# Nanobody substitutions at the surface of an NYN domain protein

The target is an NYN domain-containing protein from Burkholderiales, or possibly one domain of it: MNPSSPRVMLLIDADNVSSDVIEQAVQRTMAEHGAIHVRRAYCNAETALKQQAMFKRLSVRPMVNLSAGKNSTDIALAVDAMDLAVAERPDIVVLVSSDSDFAPLVIRLREKGCRVCGIGQQGKTGDETVAVYDSFIDLQHHQSDRAAAAKPAAKRAPRAPRRAKATPAPAVARVPVLPEDVLRILDAVPELGAGGKIELNHAAERLRGAKLLGKSASSPKLFKKYPELFALTPEKTPNKVQYVGPLAS

The starting binder is a 120-residue nanobody: QVQLQESGGGLVQAGGSLRLSCAASGSISRIFVVGWYRQAPGKQRELVAAIDGGRYAHYANSVKGRFTISRDNAANTVYLQMNSLKPEDTAVYYCNVLDQGPDDDDAWYWGQGTQVTVSS

Structure prediction before any mutation:
């Protein structure tokens, strides 16, 4: 393996995190580390069936284990993670979990030479567990936004609870078919589909070239038609745009 | 390739029972996860019951205590026993299967559906 192209495993405790967090975790891992060599979600049968479209779209393999108790998925993840670490020798392991104490697993993976990055949901992972990771990010369920905007990792949040409780994530429509004009926008500006935060006037230039935005039309107004799918920053006078919706496929 | 065939649907009076079957045929590696979905007119398809390879079952709240999912691995068949049926159980019922083979060759299959109609 070329050292400049790390081997990355993404392992998701899917019974304990929302589908929105799972999608954000895949997007961020791709953006930060590039290709993901192993993508596995550990779940019961109900979760596997309910989330099948998302798993298929994200190329995440559901690892459905015999569910006997509350922690059986955690155990299955830990066993599989160590087996994969020995067999595949990953450089980076990304663990996605809501509240599980994976500290012993993280320590053992680090002893095997892996850099271990954690992704949690809404601050539910205890501080002592967070401390054993090489980096840790808490994500908001369903876009209380902006959790995806924190690119440097490492934020166990100085004021963590404040933003976390500001707005409950809206119970927005389940995995909707993306509007046709959103699909056209993502086709015209592929950098948006990859989850990048790009200059607004660059996006507007591409959209005008694709005849999706009129000469005198306001590009922020176009993106504001879909506030749950596009984030504009700064709020008052936006100059950047980021796609924060489900992966287009 | 796997083909799924649902059967056992029909018309039944409220309070009655039906047993649905989902028989799998074709090139079957292993069937790890089986679910029954239903779709009532004008509504979205919803998961009703699920069973994994270890025989643990999960049910939608609306059917708990009335429906029982089971599987016969030797026959590659999954059953949904539906008791105490209500008019709101009227829907097309679909079998959905995850067949996991070696080395990331997982495949999801859907049956064609079987109609269940519960009259008042």
């Amino acid at each position: 393996m070329n050292p400049s192209s790390p081997r990355v495993m993404l392992l998701i405790d899917a019974d304990n995190v929302s589908s929105d967090v799972i999608e954000q975790a895949v997007q961020r891992t791709m953006a930060e580390h590039g290709a993901i060599h192993v993508r596995r979600a550990y779940c019961n049968a109900e979760t596997a069936l309910k989330q099948q479209a998302m798993f298929k779209r994200l190329s995440v393999r559901p690892m459905v284990n015999l569910s006997a108790g509350k922690n059986s998925t955690d155990i299955a993840l830990a066993v599989d993670a160590m087996d994969l670490a020995v067999a595949e020798r990953p450089d980076i392991v990304v663990l996605v979990s809501s509240d599980s104490d994976f500290a012993p697993l993280v320590i053992r993976l680090r002893e095997k030479g892996c850099r271990v990055c954690g992704i949690g949901q809404q601050g539910k992972t205890g501080d002592e567990t967070v401390a054993v990771y090489d980096s840790f990010i808490d994500l908001q369920h369903h876009q209380s936004d902006r959790a995806a905007a924190a690119k440097p990792a490492a934020k166990r949040a100085p004021r963590a609870p404040r933003r976390a409780k500001a707005t409950p994530a809206p119970a927005v429509a389940r995995v909707p078919v993306l509007p046709e004009d959103v699909l056209r926008i993502l086709d015209a500006v592929p950098e948006l589909g990859a989850g990048g935060k790009i200059e607004l006037n660059h996006a507007a230039e591409r959209l005008r070239g694709a005849k999706l935005l009129g000469k005198s039309a306001s590009s922020p107004k176009l993106f504001k038609k879909y506030p749950e799918l596009f984030a504009l920053t700064p709020e008052k006078t936006p100059n950047k745009v980021q796609y924060v919706g489900p992966l287009a496929s | 390739q796997v083909q799924l065939q649902e059967s056992g649907g029909g018309l039944v009076q409220a309070g009655g029972s039906l047993r649905l079957s989902c028989a799998a045929s074709g090139s079957i590696s292993r069937i790890f996860v089986v679910g029954w979905y239903r779709q009532a007119p004008g509504k979205q398809r919803e998961l009703v019951a699920a069973i994994d390879g270890g025989r643990y079952a999960h049910y939608a709240n609306s059917v708990k205590g009335r429906f029982t999912i089971s599987r016969d691995n030797a026959a590659n068949t999954v059953y949904l026993q539906m008791n105490s049926l209500k008019p709101e159980d009227t829907a097309v019922y679909y079998c959905n299967v995850l067949d996991q083979g070696p080395d990331d060759d997982d495949a999801w299959y859907w049956g064609q559906g079987t109609q269940v109609t519960v009259s008042s």

The site comprises a helical stretch of the target from Ala45 to Lys56, strand residues Arg61 and Pro62, and a loop from Val64 to Ala68. Both chains are numbered sequentially, without an antibody numbering scheme. All structures and outcomes are computational predictions, untested by experiment.

Substitutions are always in the binder, and each mutant is compared with the reference, the best design up to that point. The first reference is the starting nanobody, which the model cannot place on the target with confidence.

## CDR3 and CDR2

G101Y, in CDR3, is disfavored by the calculation. An aromatic side chain replaces a flexible glycine, but neither design has a reliable binding mode, so contacts cannot explain the decline.

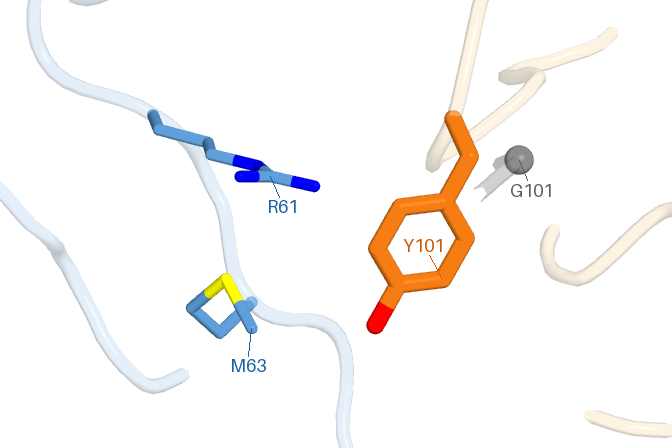
G101Y is shown near target Arg61 and Met63, with the old side chain gray, the new one orange and target residues blue. These views use one predicted model apiece and draw its polar contacts as dashes; only those that persist from model to model count as bonds in the text.

Combining I51V, D52E and G54R in CDR2 with D104E in CDR3 has a negative predicted effect. The mutant trims one hydrophobic side chain, lengthens two acidic ones and adds a positive charge. Its placement remains uncertain, and no single substitution can be blamed.

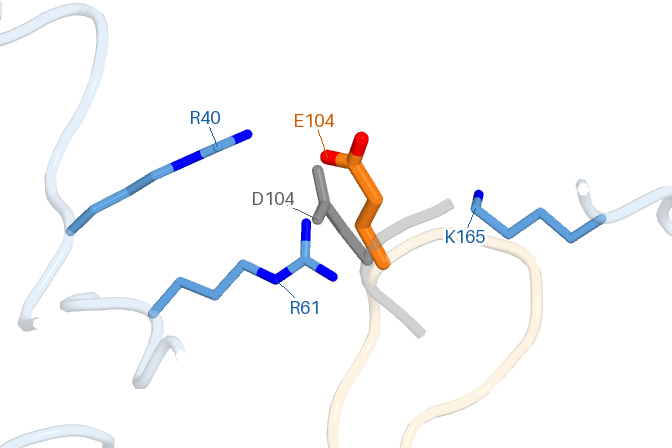
D104E is shown with target Arg40, Arg61 and Lys165.

## CDR1 and neighboring positions

V33A, in CDR1, is strongly favored and becomes the reference. Where the valine design had no dependable placement, this one docks with Ala33 against target Ala45, Leu49 and Val64. A methyl group suits this nonpolar patch, and the branched valine may have been too bulky to let the surfaces meet.

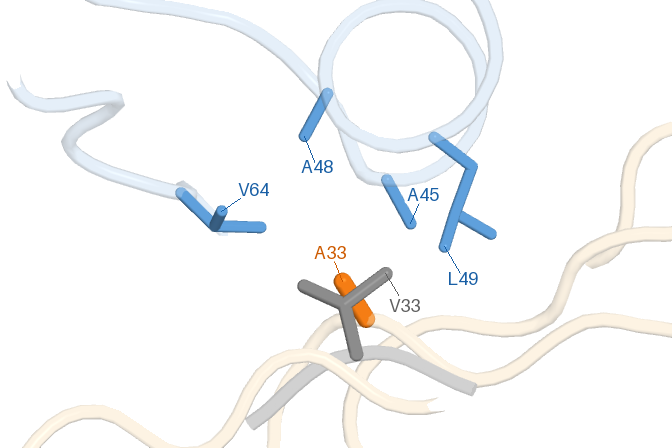
V33A is shown with target Ala45, Ala48, Leu49 and Val64.

A33P with D52E is predicted to be severely damaging. In the reference, Ala33 occupies the nonpolar patch, while binder Asp52 rests against target Leu66 and hydrogen-bonds to the Ser67 backbone. The mutant loses its defined binding mode. Proline may distort CDR1, or the longer glutamate may overshoot its partner.

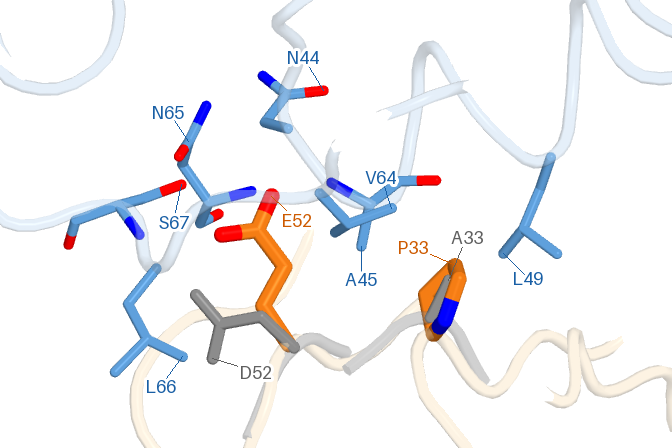
D52E and A33P are shown with target Ala45, Leu49, Val64, Leu66 and Ser67.

The mutant carrying A33S, A50G, D52I and W108P is far inferior by the score. Serine brings a hydroxyl to the nonpolar patch, glycine removes the methyl that touched target Glu46, and isoleucine cannot make the side-chain hydrogen bonds of aspartate. Proline replaces a CDR3 tryptophan that covered target Ala48, Leu49, Gln52 and Lys56. Any of these could explain why the complex is no longer well defined.

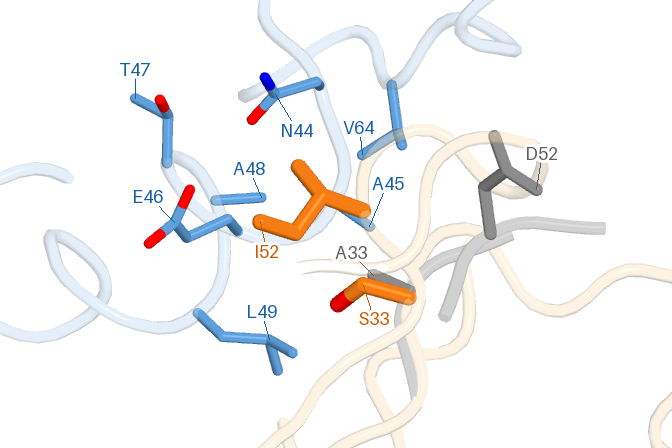
D52I and A33S are shown with target Asn44, Ala45, Leu49 and Val64.

Together, F32W and A33W are expected to reduce affinity sharply. Binder Phe32 lay against target Val64, beside the patch held by Ala33, and the mutant cannot be docked reliably. Two indole rings probably need more room than this surface offers, although their effects are not separated.

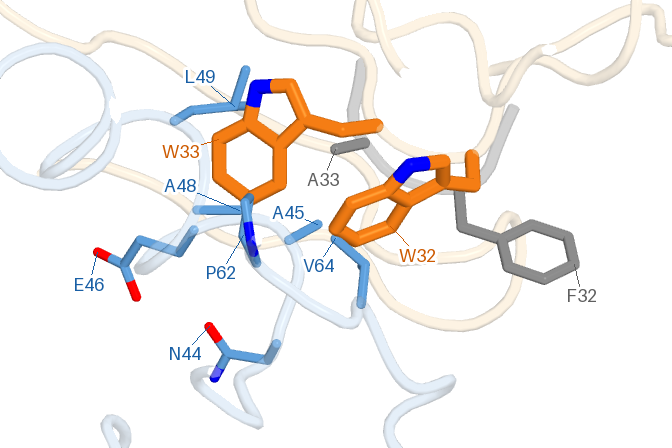
A33W and F32W are shown with target Ala45, Leu49, Pro62 and Val64.

For A33D alone, the predicted effect is strongly negative. The alanine's contacts with target Ala45, Leu49 and Val64 give way to an uncertain placement. Burying a carboxylate among these side chains would shed its water without supplying a partner. Taken with the valine result, this suggests that position 33 needs to be both small and nonpolar.

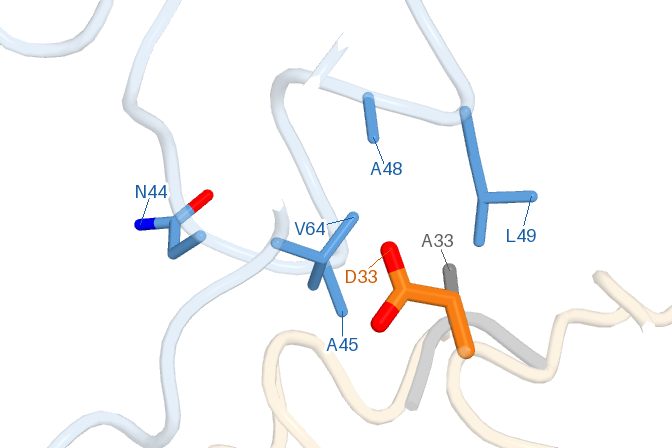
A33D is shown with target Ala45, Ala48, Leu49 and Val64.

The calculation heavily disfavors V34I, A50Y, D52F and Y56H in combination. In the reference, binder Val34 grazes target Leu49, Ala50 meets Glu46, Asp52 bonds to the Ser67 backbone, and Tyr56 leans on Ser67. No reliable arrangement survives. Crowding by the new rings at positions 50 and 52 is one plausible cause, and loss of the hydrogen bond is another.

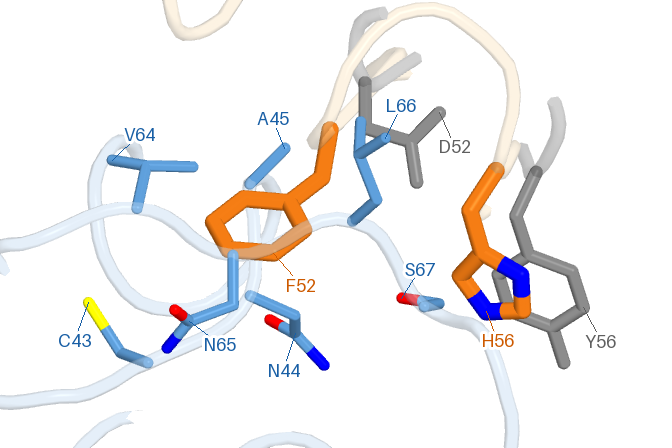
D52F and Y56H are shown with target Asn44, Asn65, Leu66 and Ser67.

## CDR3 and the surrounding interface

A large predicted loss accompanies A50K, N96S, D104N and D106Q. In the reference, binder Asn96 hydrogen-bonds to target Gln52, Asp106 forms a salt bridge with Arg61, and Asp104 lightly brushes the same arginine. The mutant, whose placement is uncertain, shortens the first residue and neutralizes both acids. Lysine at position 50 might complement target Glu46 in charge, but is much longer than the alanine that fitted there. The cause is unresolved.

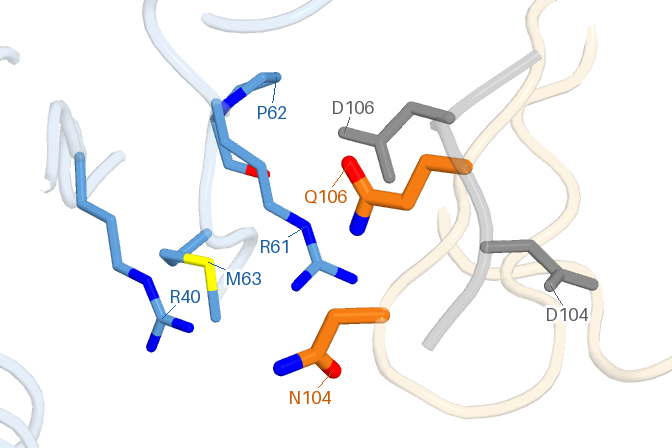
D104N and D106Q are shown with target Arg40, Arg61, Pro62 and Met63.

W108Y is predicted to be advantageous and is carried forward. The tryptophan lay across target Ala48, Leu49, Gln52 and Lys56. Tyrosine keeps the contacts with Leu49 and Gln52 and adds a hydrogen bond to the Ala48 backbone. Elsewhere, binder His58 reaches target Asn44, while Ala33 loses Val64 and Asp52 loses Leu66. The gain may come from a smaller ring that still covers the helix and also anchors to its backbone.

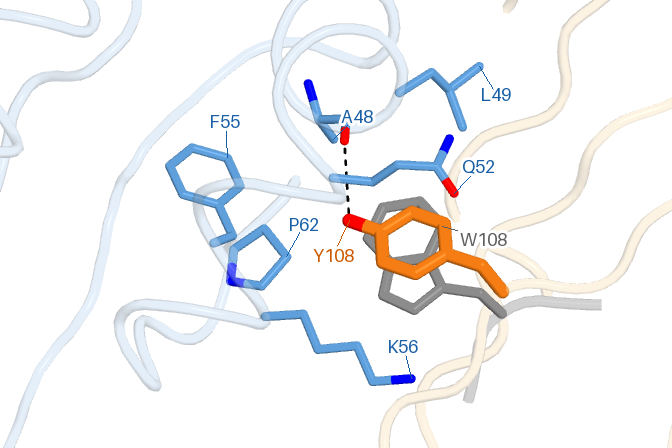
W108Y is shown with target Ala48, Leu49, Gln52, Phe55 and Lys56.

The pair A33M and Y56L is markedly inferior by the score. Binder Ala33 had contacted target Ala45 and Leu49, and Tyr56 had contacted Ser67, but the mutant has no trustworthy binding mode. Methionine is nonpolar yet long, so the result fits a size limit at position 33. Removal of the aromatic ring at position 56 may also contribute.

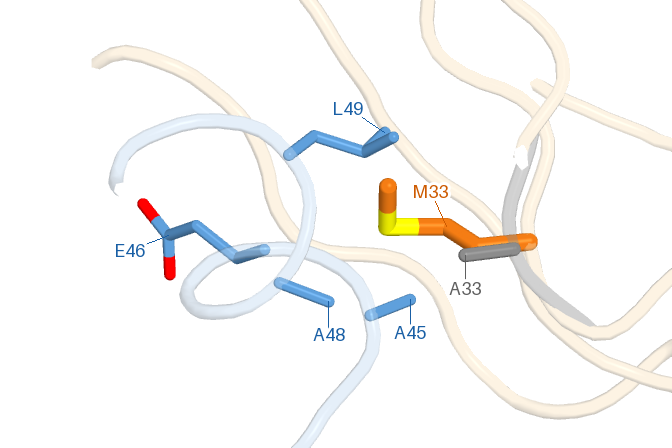
A33M is shown with target Ala45, Glu46, Ala48 and Leu49.

D106Q alone is predicted to be tolerated, with essentially no change, and the reference stays. Glutamine gives up the salt bridge to target Arg61 but still lies against it, and hydrogen-bonds to the Pro62 backbone. Binder Gln100 loses its own bond to that backbone, and Ala50 loses contact with target Glu46. These exchanges appear to cancel, suggesting that the charge at position 106 is dispensable.

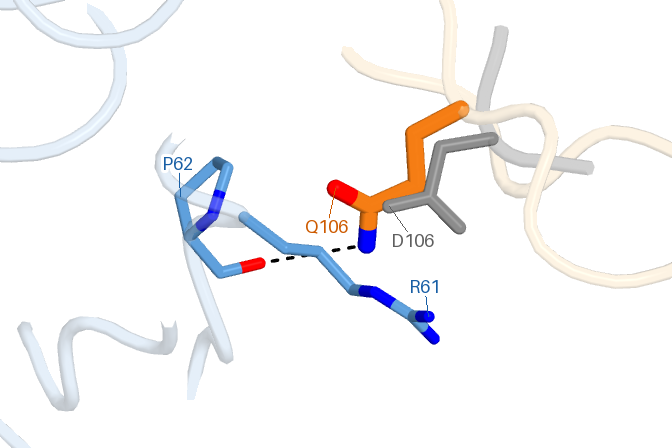
D106Q is shown with target Arg61 and Pro62.

The combination of F32L, V34A, H58Y and A107D is expected to enhance affinity and becomes the reference. Binder Asp107 forms a salt bridge with target Lys56, where alanine had no persistent contact. Tyr58 keeps the histidine's contact with target Glu46 but not Asn44. Leu32 only grazes target Val64, which phenylalanine met more fully, and position 34 remains marginal to Leu49.

Nearby, binder Ala33 regains target Val64 and Tyr108 settles against Ala48, while the Ala50 contact with Glu46 and the Gln100 bond to Pro62 disappear. The new charge pair is a plausible contributor, but no mutant isolates it.

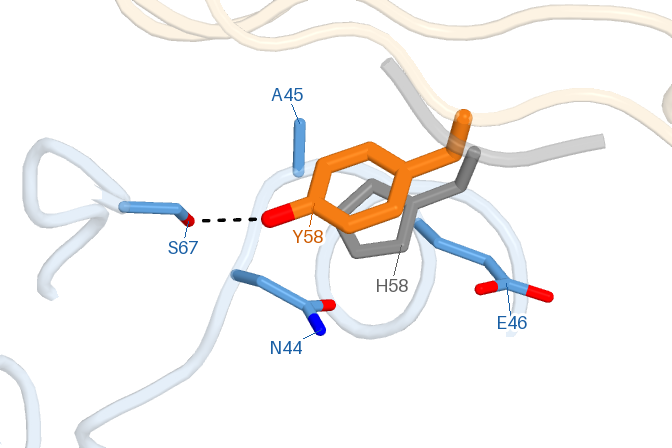
H58Y is shown with target Asn44, Ala45, Glu46 and Ser67.

For D99N with D106Q, the predicted effect is positive, and both are retained. Position 99 has no lasting target contact in either form. Gln106 rests against target Arg61 in place of the salt bridge. Binder Asp104 exchanges its packing against Arg61 for a backbone hydrogen bond, and Ala33 again loses Val64. Removing two charges may ease repulsion within the acidic CDR3. However, the background has changed since D106Q was tested alone, so the gain cannot be assigned to D99N.

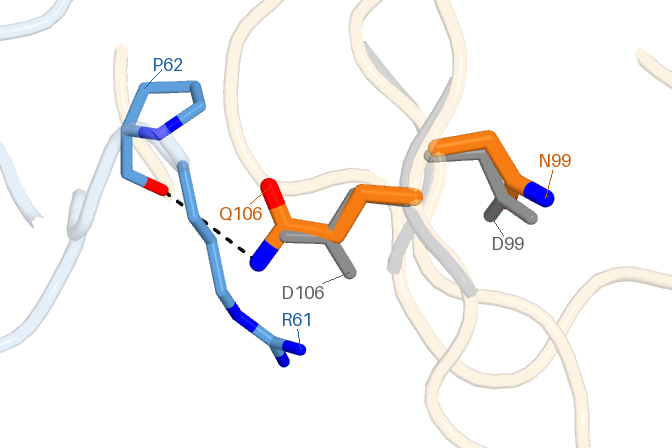
D106Q and D99N are shown with target Arg61 and Pro62.

## The assembled interface

This last mutant is the best overall, with a confidently modelled interface and a large predicted improvement over the start. It carries F32L, V33A, V34A, H58Y, D99N, D106Q, A107D and W108Y: QVQLQESGGGLVQAGGSLRLSCAASGSISRILAAGWYRQAPGKQRELVAAIDGGRYAYYANSVKGRFTISRDNAANTVYLQMNSLKPEDTAVYYCNVLNQGPDDDQDYYWGQGTQVTVSS

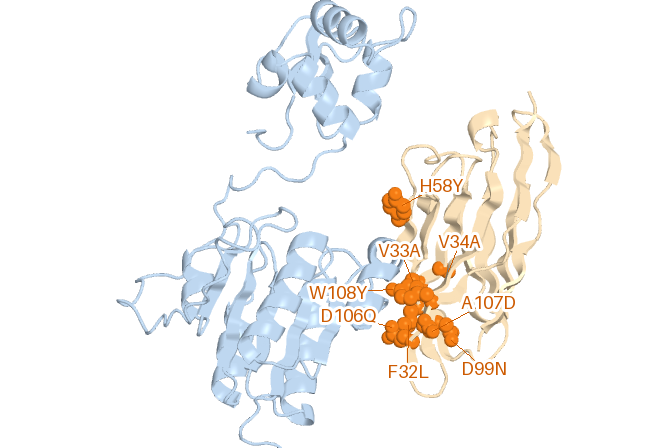
The final complex is shown with the target pale blue, the binder pale orange and side chains that differ from the start as orange spheres.

The predictions favor a binder that fits closely against the target helix. The clearest preferences are for a small nonpolar residue at position 33, facing target Ala45 and Leu49, and for tyrosine at 108, covering Ala48, Leu49, Gln52 and Lys56 while bonding to the Ala48 backbone.

Polar partners surround this core in the final model, although their individual contributions are untested. Binder Asp107 pairs with target Lys56, Asp104 pairs with Arg61, and Asn96 hydrogen-bonds to Gln52. Position 106 accepts a neutral glutamine against Arg61. Binder Tyr58 and framework Leu47 lie against target Glu46 and Lys50, and framework Tyr37 bonds to the Leu49 backbone. Binder Ala50, Tyr56 and Leu98 add packing against target Ala45, Ala68 and Pro62, respectively.

The calculations argue most clearly against bulk or negative charge at position 33. They also suggest caution in replacing binder Ala50, Asp52 or Tyr56, since every mutant that does so fares worse, though always with other substitutions present.